A tryptophan sits at one end of a long, leucine-rich helical surface on the DUF4298 domain-containing protein of Brachymonas denitrificans. That surface is the target of a 72-residue minibinder with two helices.

Target: MPLSPDDFAQLQEMQTLCTALEDDLCQLRKFGKFLSSVDERYRKLGALYQAHWMELSESADLDDNQRQQIQAMVAEGSFSVLDQDTIWNALSDTNQEYLRLLKSLAQKIQ

Starting binder: MKKKLSKFEIKILEVLLKIMEQILELSKEFFDFQKKEGKLSPKYAEEVEELHDIAEKILKKQWKELKENKKQ

Predicted complex (target, then binder):
């Protein structure tokens, strides 16, 4: 026997939600790959900072051309790495988001 | 007795657990860096260690349950 209109509407909603959830799973997997790329940049910046910060903190050794080239790389709303705390703040801010996400995941999964 | 998970629920949980592991690893690496740099207050360090411990316990428990569900 064919489904009633109400039952068929429920089946259609189930199909819609199932398809959306399958797409959400795909987005979660893409987020995992994005997170790996963030980790790579985070580790590289951290390693460079750890190895070279004392030398870089003496930015007075830059010539005018070098200083101009660094400033040209600074996006709108961003900070120059020539500023004293920029690198540490970028690492620390990223870690704060890691801690926020960890708390959220722990609450959701537990 | 543990709940039986559907195949789709297993897929979602597995993805979330992998993400949580990646984040925990990254957080621990920076925490160690903060210790080396002397940039941790005792109170903040205690709070982060507690969060890491909770996350580790959740991960251990959930991976065990996921493996049991896959074997069924």
């Amino acid at each position: 026997m064919p489904l009633s209109p109400d039952d068929f509407a429920q089946l259609q909603e189930m199909q819609t939600l199932c398809t959306a959830l399958e797409d959400d799973l795909c987005q979660l997997r893409k987020f995992g790959k994005f997170l790996s790329s963030v980790d790579e940049r985070y580790r590289k910046l951290g390693a460079l900072y750890q190895a070279h910060w004392m030398e870089l903190s003496e930015s007075a050794d830059l010539d005018d051309n070098q200083r101009q080239q660094i400033q040209a790389m600074v996006a709108e709303g961003s900070f120059s790495v020539l500023d004293q705390d920029t690198i540490w703040n970028a690492l620390s801010d990223t870690n704060q988001e890691y801690l926020r996400l960890l708390k959220s995941l722990a609450q959701k999964i537990q | 007795m543990k709940k039986k998970l559907s195949k789709f629920e297993i897929k979602i949980l597995e993805v979330l657990l992998k993400i949580m592991e990646q984040i925990l690893e990254l957080s621990k690496e920076f925490f160690d860096f903060q210790k080396k740099e002397g940039k941790l207050s005792p109170k903040y360090a205690e709070e982060v260690e507690e969060l890491h411990d909770i996350a580790e316990k959740i991960l251990k428990k959930q991976w065990k349950e996921l493996k049991e569900n896959k074997k069924q």

All structures and binding effects here are computed, not measured. Each candidate edits the template, the best design so far. Target residues carry a letter and number, as in W88, while binder residues go by position.

What follows from E to S at position 29 and L to I at position 51?

Prediction: The pair is predicted to diminish binding. Isoleucine keeps leucine's contacts with L99, L102 and K103. Serine removes a like charge near D39 but only hydrogen-bonds to R43, which loses its salt bridges to positions 25 and 29. That lost charge pairing may be the cost.

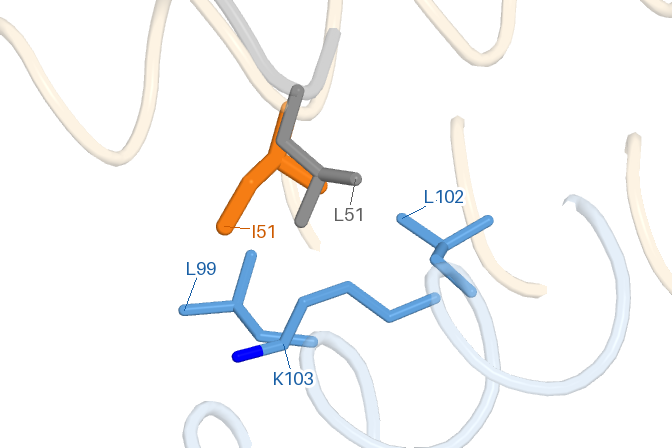
L to I at position 51, with the old side chain gray, the new one orange, and target L99, L102 and K103 blue. Throughout, dashed lines are the polar contacts of just the one model drawn; the description keeps to bonds found in a majority of the models.

How about L to A at position 13, M to W at position 20, Q to L at position 22 and S to M at position 27?

Prediction: Modelled binding diminishes sharply, and no reliable complex emerges. Methionine at position 20 lies against L102, L105 and A106 in the template, where rigid tryptophan may not fit, but any of the edits could contribute.

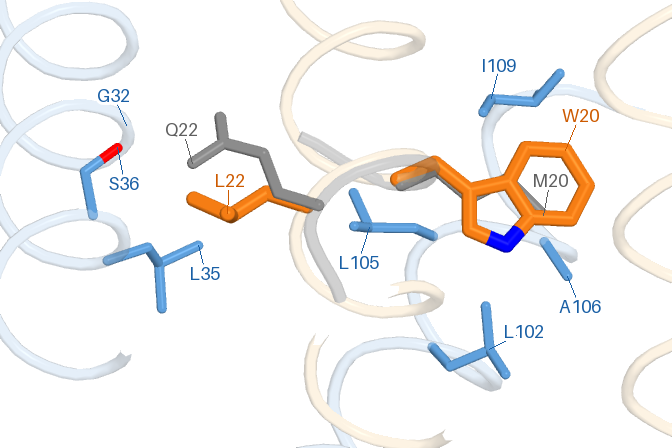
The edits at positions 20 and 22, with target L35, S36, L102 and L105.

What comes of L to E at position 24, E to R at position 29, F to W at position 30 and Q to S at position 62?

Prediction: This candidate is expected to diminish binding. Arginine pairs with D39 but brings positive charge beside R43, and serine nearly lets go of I109. Tryptophan keeps phenylalanine's partners, while the new glutamate meets nonpolar L102, probably a poor match.

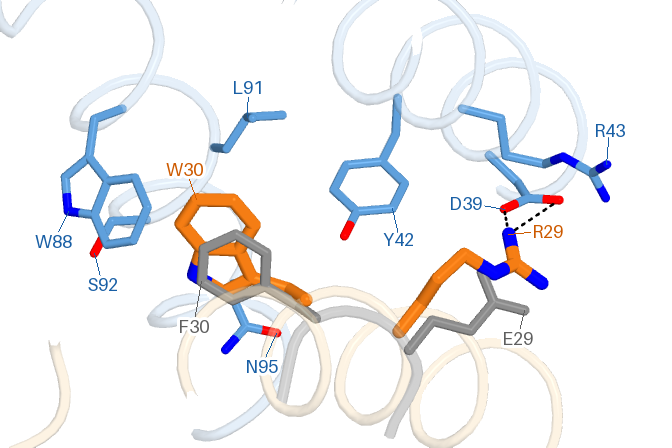
The edits at positions 29 and 30, with target D39, Y42, R43 and W88.

What happens with L to W at position 16 and F to I at position 33?

Prediction: Together they are predicted to diminish binding. Tryptophan adds L105 to its neighbors L28 and I109, while isoleucine keeps Q50 and W88 but loses Y49. These contacts give no clear cause.

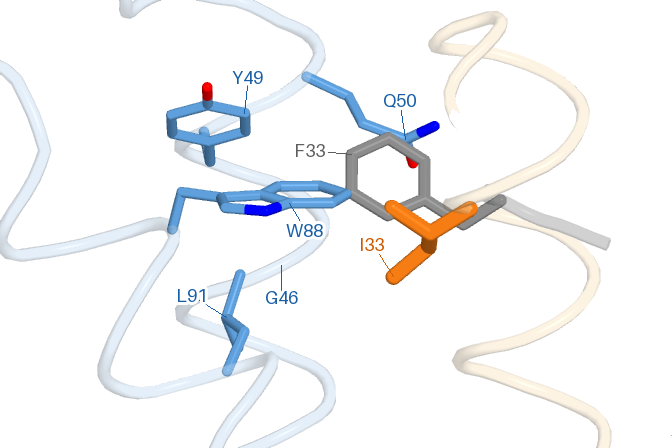
F to I at position 33, with target Y49, Q50 and W88.

And L to V at position 16 with L to A at position 51?

Prediction: Computed binding diminishes. Valine no longer reaches L28, and alanine gives up L99 and L102. Position 44 also loses its hydrogen bond to Q96. The shorter side chains probably leave the target's leucines less covered.

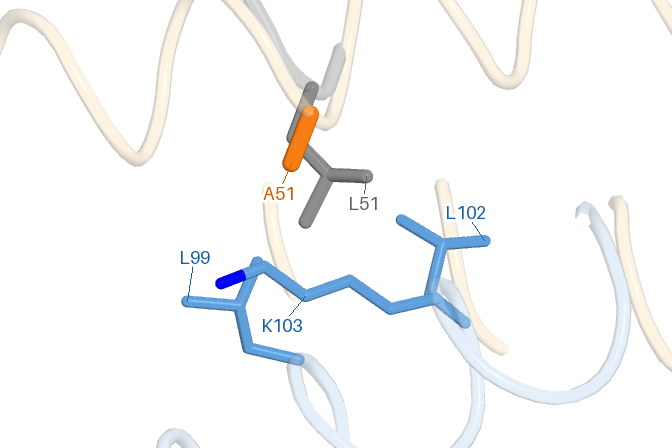
L to A at position 51, with target L99, L102 and K103.

Where do V to Y at position 15 and L to V at position 26 lead?

Prediction: Binding is predicted to stay about level, so neither edit is kept. Tyrosine trades contact with L25 and R29 for backbone hydrogen bonds at L28 and G32. Valine holds D39 and Y98 and adds Y42. Gains and losses may cancel.

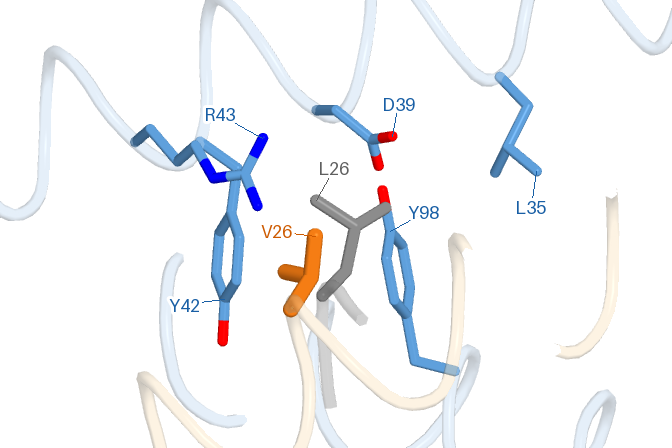
L to V at position 26, with target D39, Y42 and Y98.

What of I to S at position 12, L to S at position 13, I to N at position 19 and A to S at position 55?

Prediction: The set is expected to diminish binding greatly. Position 19 exchanges packing on F31 for a hydrogen bond to the L28 backbone. Position 12 slips off L21 and position 13 off I109, both light contacts. Polar side chains probably suit this oily surface poorly.

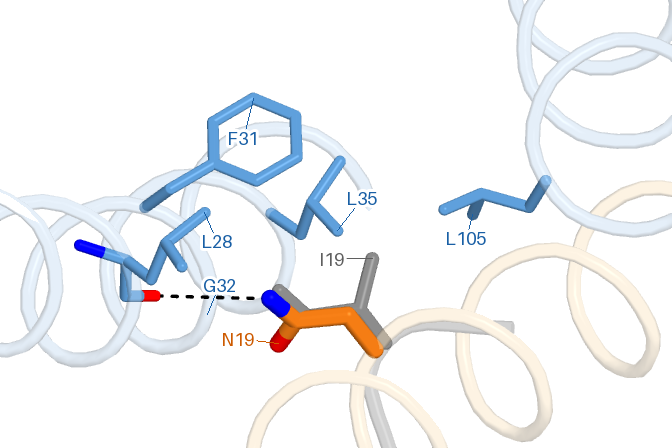
I to N at position 19, with target L28 and F31.

How does the binder take I to L at position 23 and L to S at position 26?

Prediction: These edits are predicted to boost binding, and both enter the template. Leucine occupies isoleucine's pocket among L35, Y98, L101 and L102. Serine still touches Y98 and now hydrogen-bonds to D39, plausibly suiting that carboxylate better than a hydrocarbon does. Either edit could supply the gain.

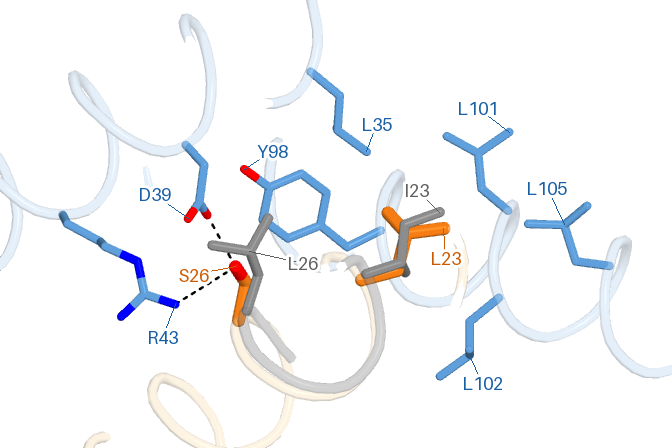
The edits at positions 23 and 26, with target L35, D39, Y98 and L102.

What results from L to W at position 13, E to D at position 29, F to V at position 33 and I to V at position 58?

Prediction: Modelled binding hardly moves, and the template stands. Aspartate preserves the R43 salt bridge, and tryptophan settles against I109. The valines lose Y49 and A106 respectively, suggesting that those contacts are dispensable or compensated.

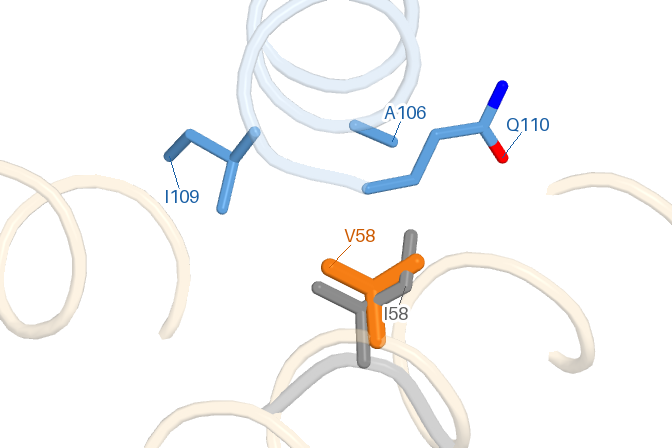
I to V at position 58, with target A106, I109 and Q110.

What about L to M at position 23, E to Q at position 25, S to W at position 26 and A to M at position 55?

Prediction: Computed binding diminishes steeply. The methionines keep or extend the old contacts, and glutamine loses only a faint touch on R43. Tryptophan spreads over Y42, T94, N95 and Y98 but forfeits the D39 hydrogen bond, and its bulk may disturb the central packing.

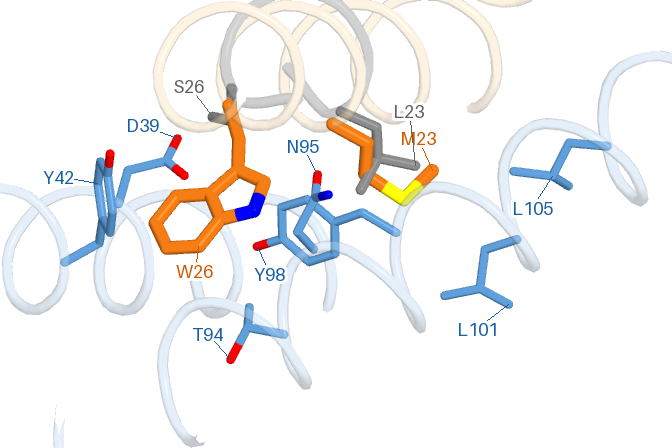
The edits at positions 23 and 26, with target D39, Y42, Y98 and L101.

How do L to F at position 23 and F to L at position 30 fare?

Prediction: The exchange is predicted to diminish binding severely. Position 23 leaves L35 and L101 for Y42 and N95, while position 30 loses W88, S92 and N95. The ring may be too large for the first pocket, and leucine too small for the second.

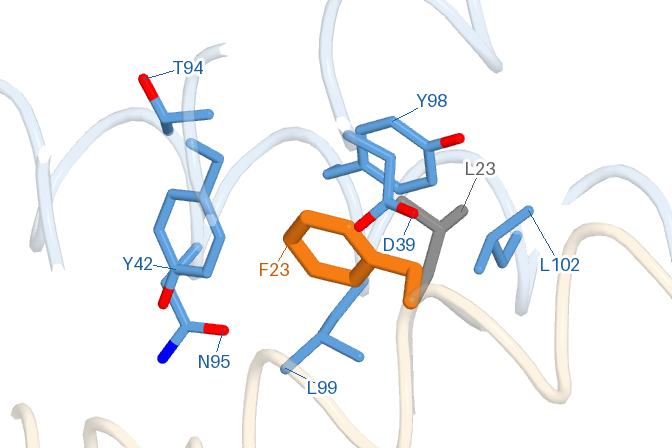
L to F at position 23, with the old binder overlaid on the new pose, beside target Y42, N95 and Y98.

What is the effect of I to Y at position 19 and I to F at position 58?

Prediction: Expected binding diminishes drastically, with no trustworthy pose to inspect. The template's isoleucines lie against F31, G32 and L105, and against A106, I109 and Q110, respectively. Facing glycine or alanine can bring helices close, so either ring may lack room.

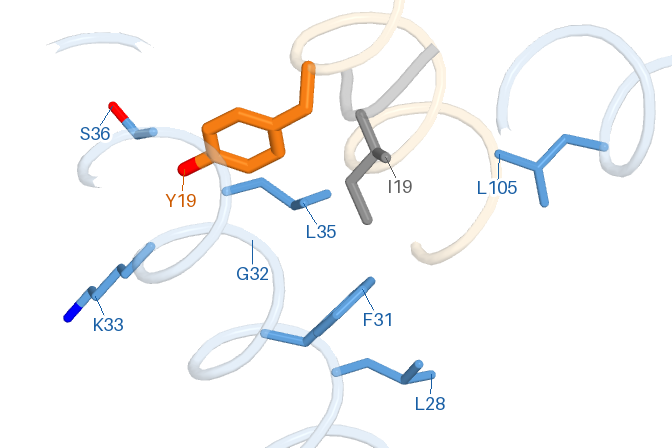
I to Y at position 19, with target F31, G32 and L105.

What follows I to F at position 12, F to E at position 33, I to V at position 58 and Q to N at position 62?

Prediction: Binding is predicted to remain much the same, and the edits are dropped. Phenylalanine gains a hold on L25 and L28, while valine and asparagine keep the old partners. Glutamate abandons Y49 and W88, again suggesting that a ring at position 33 is optional.

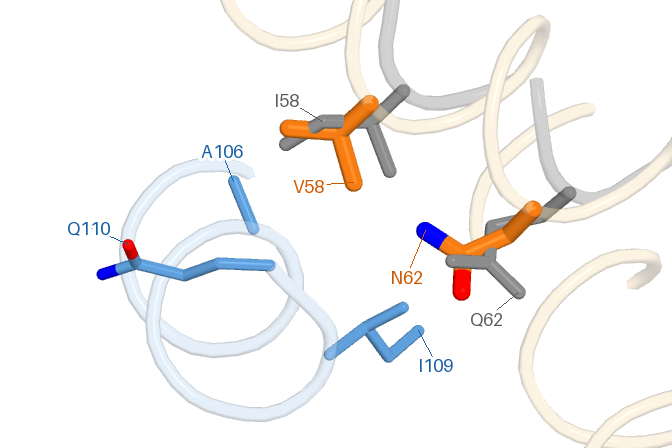
The edits at positions 58 and 62, with target A106, I109 and Q110.

And F to L at position 8, Q to L at position 22, K to R at position 39 and I to F at position 54?

Prediction: This combination is expected to boost binding and becomes the template. Position 8 adds L21, and position 39 stays on W88. Position 22 trades its S36 hydrogen bond for packing across L35, S36, D39 and Y98. Position 54, previously without steady contact, reaches A106, Q107 and Q110. Broader packing probably helps, and it suggests that the second candidate's trouble lay beyond its leucine at position 22.

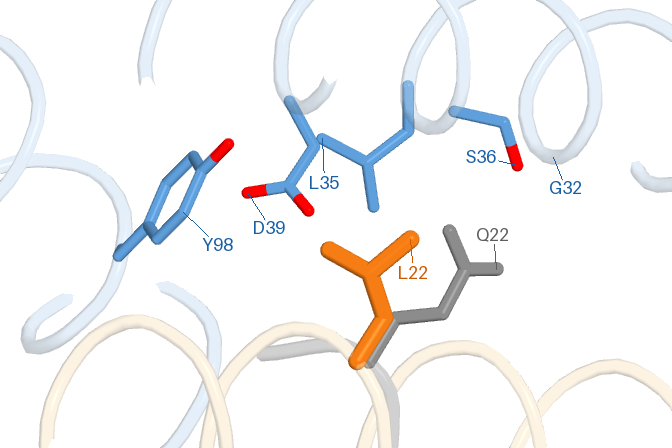
Q to L at position 22, with target L35, S36, D39 and Y98.

What happens with I to N at position 12, E to P at position 25, F to L at position 33 and F to L at position 54?

Prediction: Modelled binding diminishes. Position 33 keeps its partners, but position 12 loses L21 and L25, and position 54 retains only A106. Proline, lacking a backbone NH, may also distort the first helix.

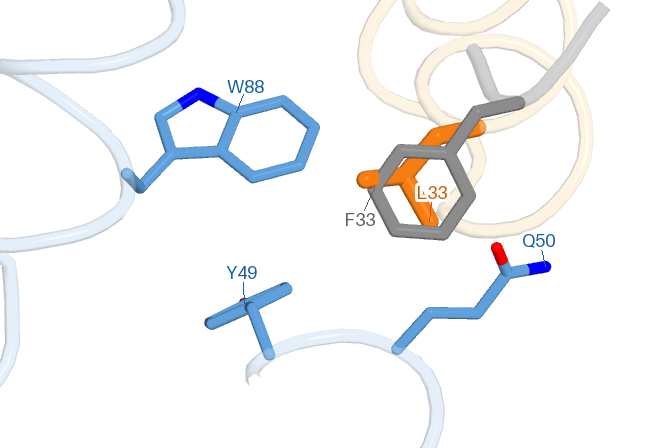
F to L at position 33, with target Y49, Q50 and W88.

What comes of K to E at position 11 and I to F at position 12?

Prediction: Binding is predicted to hold roughly steady, so the template stays. Glutamate adds a salt bridge to R29, and phenylalanine adds D24 and L28. The contacts do not explain why no gain follows.

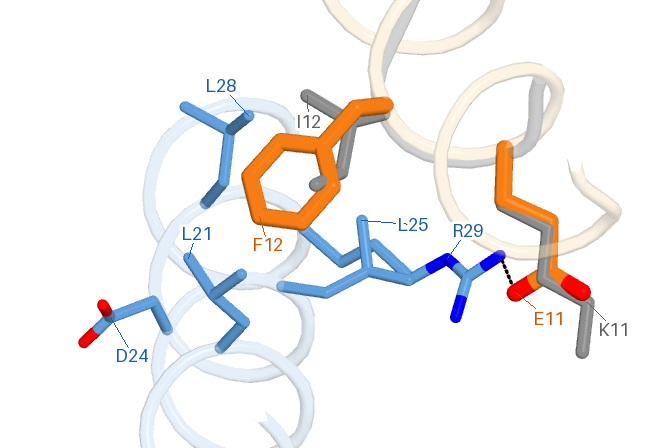
The edits at positions 11 and 12, with target D24, L25, L28 and R29.

The best design carries leucine at positions 8, 22 and 23, serine at position 26, arginine at position 39 and phenylalanine at position 54. Its interface is modelled with confidence, and it is predicted to bind better than the start.

Final binder: MKKKLSKLEIKILEVLLKIMELLLESSKEFFDFQKKEGRLSPKYAEEVEELHDFAEKILKKQWKELKENKKQ

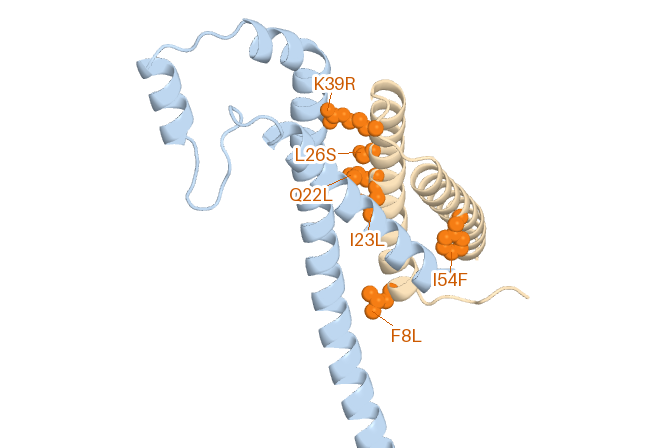
The final complex, with the target pale blue, the binder pale orange and the changed side chains as orange spheres.

Since edits always come in groups, preferences at single positions are inferences. The predictions favor a medium-sized nonpolar core: isoleucine at position 19 against F31, methionine at position 20 against L102 and L105, and leucines at positions 22 and 23 around L35 and Y98. Leucines at positions 16 and 51 flank it. Phenylalanine suits position 30, between Y42 and W88, and position 54, near A106 and Q110. The charged patch appears to want a small hydrogen-bonding residue at position 26 for D39 and an acid at position 29 for R43, while position 33 seems more forgiving.

The predictions argue against aromatic rings at positions 19, 20, 23, 26 and 58, small polar residues at positions 12 and 19, and shortening the side chains at positions 16, 30 and 51.